# Mutating a minibinder against a gammaproteobacterial antibiotic acetyltransferase

Target, an antibiotic acetyltransferase from Gammaproteobacteria (possibly one domain of it): MYNNTLLYNSNIGRHTYIQRNCTILNTSIGRYCSIAESVKMGLGKHPVSEYISTHPFCYGKNSIHWLSKSCPPPDSHTFEETKRIMIGHDVCLGANTVILDGVTVGNGAIIGAGSVVTKNIPPYAVAAGVPCKVLYYRFNDDTRNKLEKMKWWEKDYEELELILSEFKCPDSE

Starting binder: GSYYSKNYEKFVRENQALQIKFAEALMYGTKEEFKKEYEKMYDWRKKNGAPEKELKEFKEFYEELSDRRFN

Every structure and binding outcome here came from computational prediction, and none was measured.

## The faces of helices 1 and 3

Step 1 made Q19T in the binder's first helix. Taken alone, this variant was predicted to bind less tightly than the starting design, which remained the current lead. Q19 had hydrogen-bonded to the backbone of target G114 and rested against G114 and V130. Threonine kept the packing but lost the bond, probably for lack of reach. Elsewhere, binder Y28 lost its hydrogen bond to target K40, and binder E57 its salt bridge to target K133.

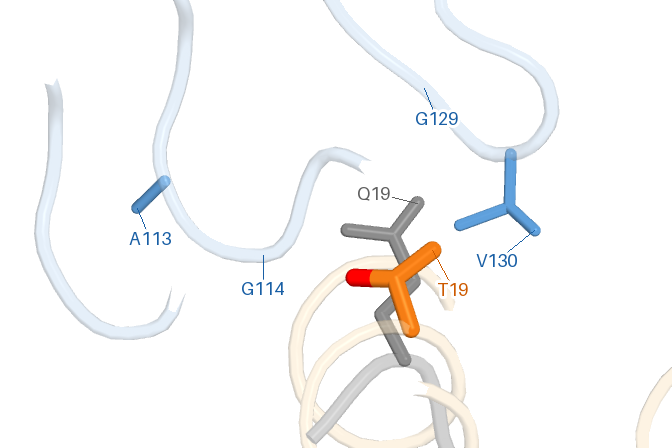
Q19T beside target G114 and V130, with the old side chain gray, the new one orange and target residues blue. Only one of the repeated predictions is pictured each time, with dashes for its possible hydrogen bonds; the text follows the consensus of the predictions, so the two can differ.

Step 2 tried F61S in helix 3. With this mutation, the binder was expected to bind far worse. F61 had covered target V116, T118, V130 and P131, a largely nonpolar patch well suited to an aromatic ring. The serine variant could not be placed reliably on the target, suggesting that a small polar side chain left too much of that patch uncovered.

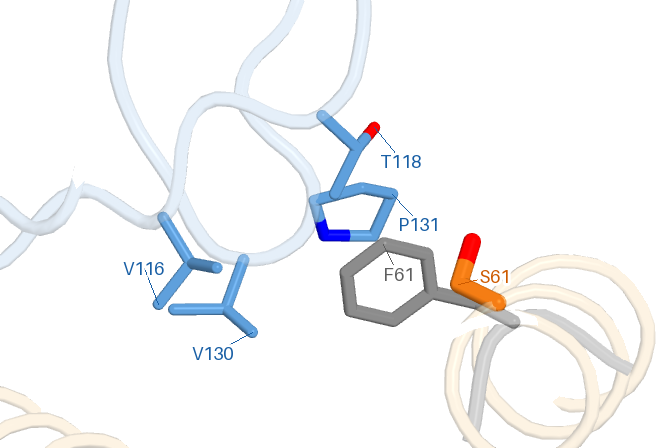
F61S with target V116, T118, V130 and P131.

Step 3 was Y28W, in helix 1, and it lowered predicted affinity. Y28 had both leaned on target K40 and hydrogen-bonded to it. Tryptophan still lay against the lysine and also reached target V48, but made no hydrogen bond. The extra nonpolar contact apparently did not make up for the tyrosine hydroxyl.

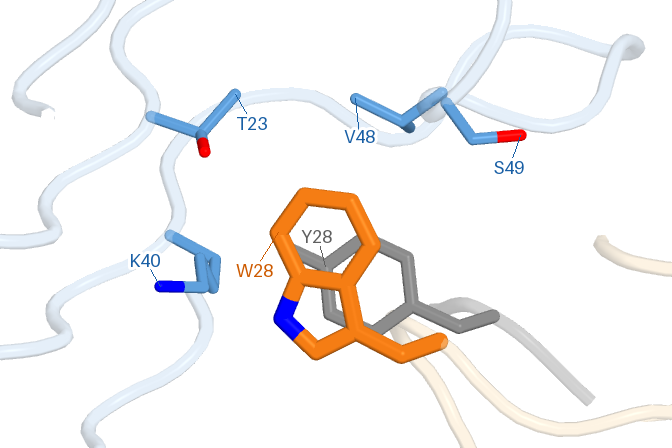
Y28W near target K40 and V48.

Step 4 combined F22Y and Y28D, both in helix 1. In the model, this variant bound less tightly than the current lead. Y22 sat against target V116 and V130, as F22 had. D28 only grazed target K40, losing the hydrogen bond and most of the packing despite its complementary charge. That loss was a plausible cause, but a new hydroxyl beside two valines could also have cost something, and the effects were not separated.

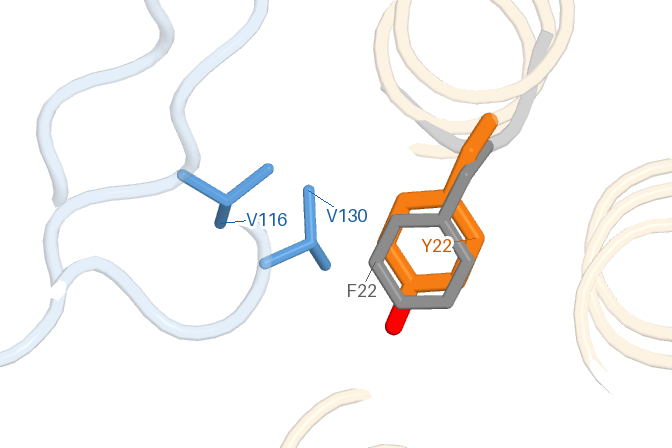
F22Y beside target V116 and V130.

Step 5 introduced F61E, with which the binder was predicted to bind far worse. As with serine, no trustworthy binding arrangement emerged. The phenyl ring's contacts with target V116, T118, V130 and P131 would be hard to replace with a carboxylate, which is costly to strip of water.

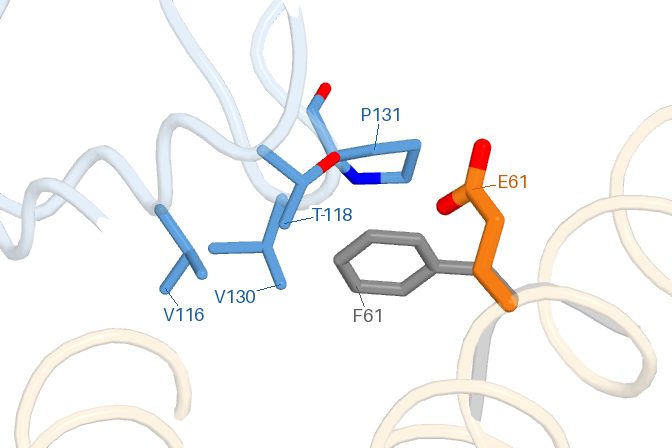
F61E laid onto the earlier design's pose, with target V116, T118, V130 and P131.

Step 6 tested F61M, which reduced computed affinity. Methionine kept the contacts with target T118, V130 and P131 but gave up V116. The penalty was smaller than for serine or glutamate, suggesting that nonpolar character held the binder in place and the broad ring completed the fit.

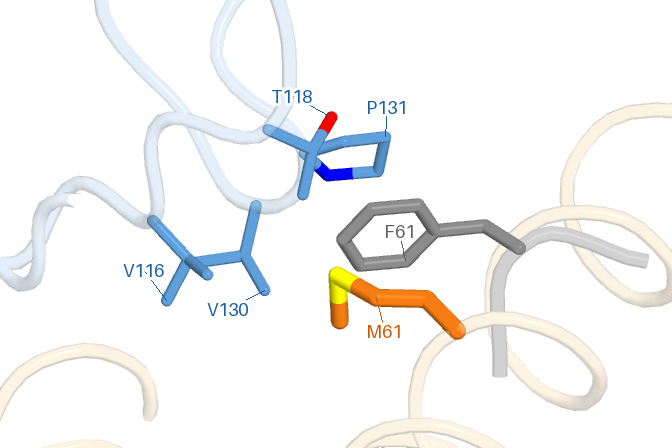
F61M against target V116, T118, V130 and P131.

Step 7 made F22V. On its own, this mutation was predicted to loosen binding relative to the current lead. F22 had reached target V116 and V130, whereas the shorter valine held no lasting contact. Other contacts shifted: binder Y28 hydrogen-bonded to target T23 instead of K40, binder E64 bonded to target T118, binder L65 met target V116, and binder M27 left target V98. The new contacts apparently could not compensate for losing the ring.

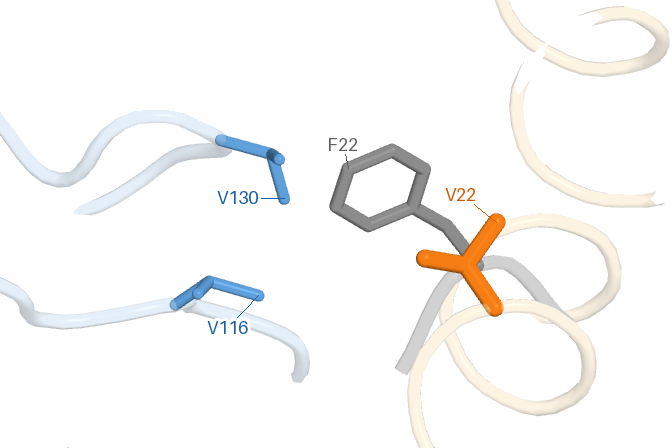
F22V near target V116 and V130.

Step 8 tried Q19S, and the binder was expected to bind worse. Serine still touched target G114 but lost both the backbone hydrogen bond and the contact with V130. The salt bridge from binder E57 to target K133 also disappeared. As with threonine, a short hydroxyl side chain seemed unable to cover glutamine's span. The starting design was still the current lead.

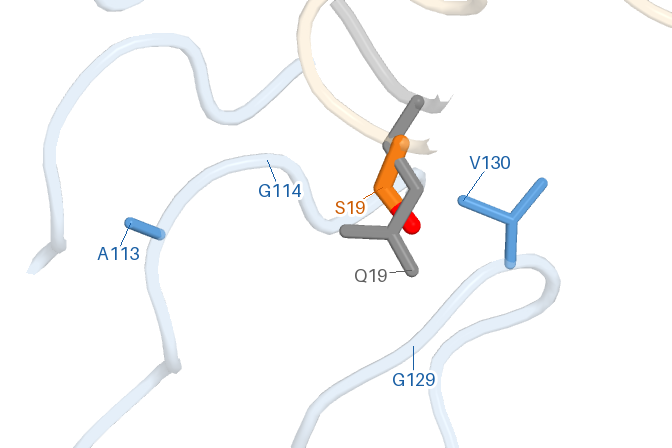
Q19S beside target G114 and V130.

## Around target K40, D101 and G114

Step 9 was M27W, in helix 1, and it raised predicted affinity. Methionine had touched target K40, L43 and V98. Tryptophan kept these and added T23, M41 and G42, so the flat indole probably filled a surface that the slender methionine had only partly covered. Binder R68 also gained a salt bridge to target D101. This variant became the current lead.

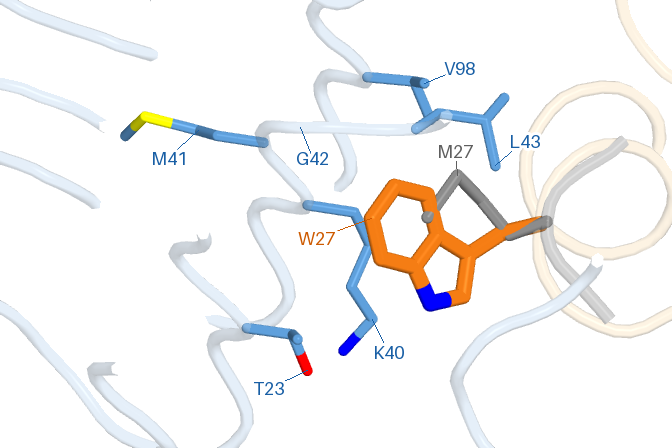
M27W among target T23, K40, M41, G42, L43 and V98.

Step 10 paired R68A with F70W in helix 3. The variant was modelled as binding less tightly than the current lead and was dropped. R68 had lain along target L100 while making a backbone hydrogen bond and a salt bridge with D101, and alanine did none of this. Neither residue at binder position 70 engaged the target consistently. Removing the arginine was the likelier cause, although it was not tested alone.

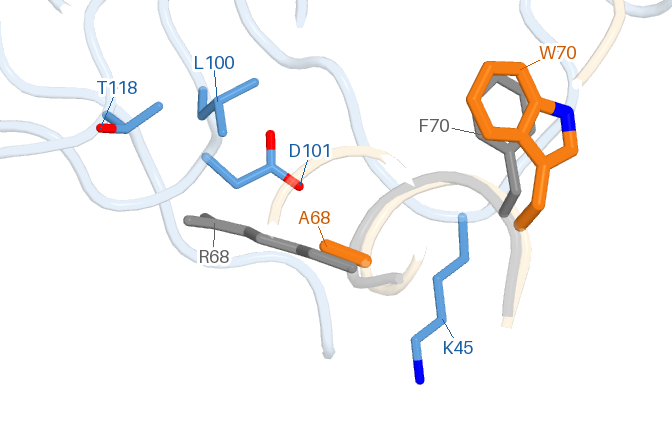
R68A and F70W, with target K45, L100, D101 and T118.

Step 11 introduced Q19E, with which binding was predicted to be worse. In the current lead, Q19 touched target G114 and V130, though without its earlier hydrogen bond. Glutamate retained only V130. Since the two side chains are similar in length, reach could not be the whole explanation at this position. A negative charge may have been unwelcome beside the target backbone and a valine.

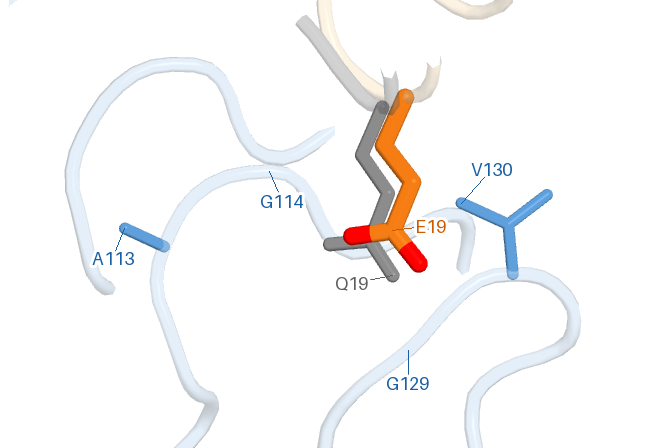
Q19E near target G114 and V130.

Step 12 combined Q16M in helix 1 with A50F in a binder loop. Together they increased computed affinity. Q16 had made no persistent contact, while M16 settled against target A113, a natural partner for a nonpolar side chain. Binder Q19 also regained its hydrogen bond to the G114 backbone. Position 50 stayed off the interface with either residue. M16 offered the more visible explanation, but neither mutation was isolated, and both were carried into the current lead.

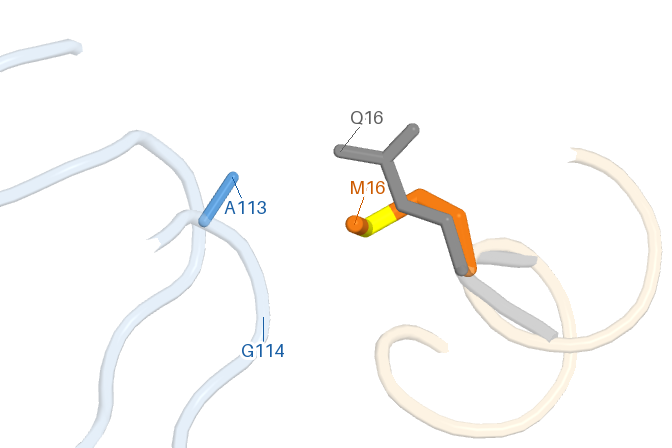
Q16M beside target A113 and G114.

## Helix 2 and the contacts on either side

Step 13 made F58I in helix 3. This variant was predicted to bind about as tightly as the current lead and was not kept. F58 had only brushed target V130 and P131, whereas isoleucine sat against V130. Binder E57 gained contact with target P131 and binder R69 a hydrogen bond to target H46, but Q19 lost its bond to G114. The gains and losses may have cancelled.

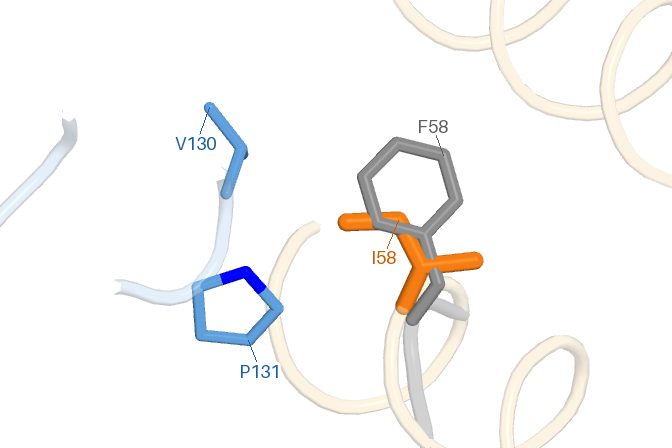
F58I near target V130 and P131, with the old binder laid onto the new pose.

Step 14 applied M16Q and W27M, restoring the starting residues at both positions. The binder was then expected to bind far worse, and the reversions were discarded. Q16 scarcely reached target A113. M27 held only target K40 and L43, giving up the tryptophan's contacts with T23, L25, M41, G42 and V98. Binder R68 lost its salt bridge to target D101. This agreed with step 9 on the value of W27, but did not establish the share due to M16.

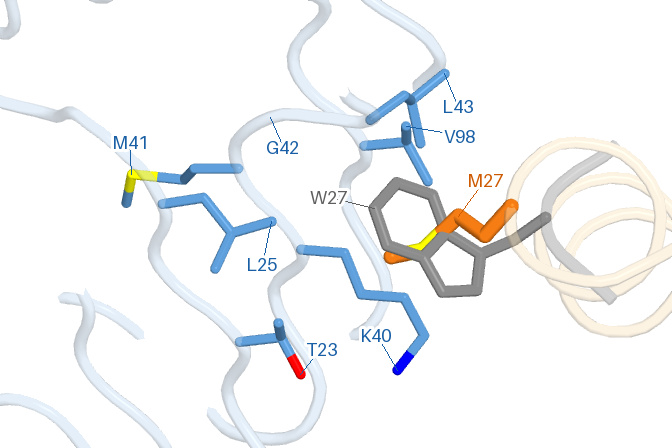
W27M among target T23, L25, K40, M41, G42, L43 and V98.

Step 15 was F34L, in helix 2. It raised predicted affinity, and the variant became the current lead. Neither side chain made a sustained contact with the target, so the contacts did not explain the gain. An effect on the packing of the binder's own helices was possible but not shown.

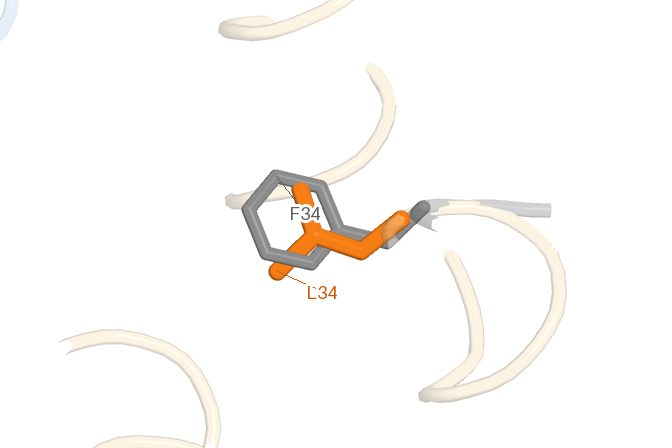
F34L, with no target residue close enough to be drawn.

Step 16 combined E57R and F61M in helix 3. This variant was predicted to bind far less tightly than the current lead and was set aside. E57 had formed a salt bridge with target K133, whereas R57 touched P131 and put a positive charge close to that lysine. M61 again missed target V116. Binder E54 picked up a salt bridge to K133, while binder R68 lost its hydrogen bond to the D101 backbone. F61M alone had cost less in an earlier design, so charge repulsion probably added to the penalty, though E57R was never tried separately.

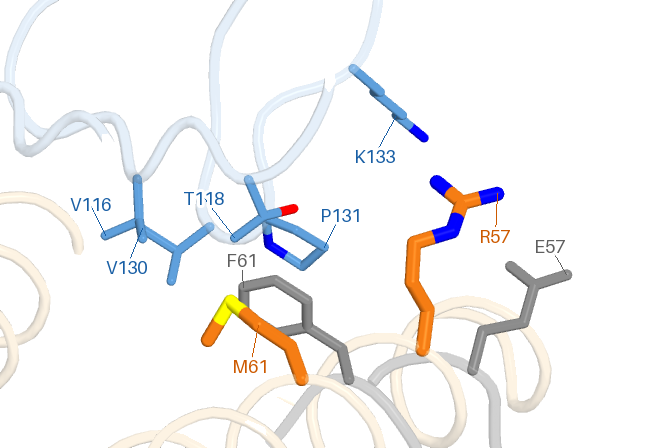
E57R and F61M with target V116, T118, V130, P131 and K133.

## The assembled interface

The best design came from step 15 and carried Q16M, M27W, F34L and A50F. It was predicted to bind far better than the starting binder, with a confidently modelled interface.

Final binder: GSYYSKNYEKFVRENMALQIKFAEALWYGTKEELKKEYEKMYDWRKKNGFPEKELKEFKEFYEELSDRRFN

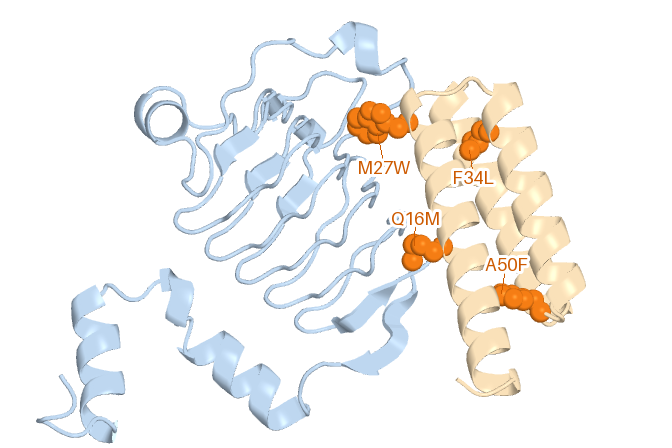
The whole final complex, with the target pale blue, the binder pale orange and the side chains that differ from the start as orange spheres.

The predictions favored large nonpolar side chains on two target surfaces. Binder F61 and F22 covered the patch around target V116 and V130, while W27 spread across target K40 to L43 and reached T23, L25, V48 and V98. M16 against target A113 was plausibly helpful, and L34 was favored for reasons the contacts left open.

Around these, the predictions favored polar residues with the right reach and charge: neutral Q19 at the target's G114 backbone and Y28 at K40, and, on evidence from paired mutations, acidic E57 at K133 and basic R68 at D101. Binder I20, L26, R45, L65 and R69 also touched the target but were never varied. The changes to avoid, according to the models, were polar or charged residues at binder position 61 above all, then smaller side chains at 22, 27 or 61, short or acidic ones at 19, loss of the hydrogen bond from 28, and probably a positive charge facing target K133.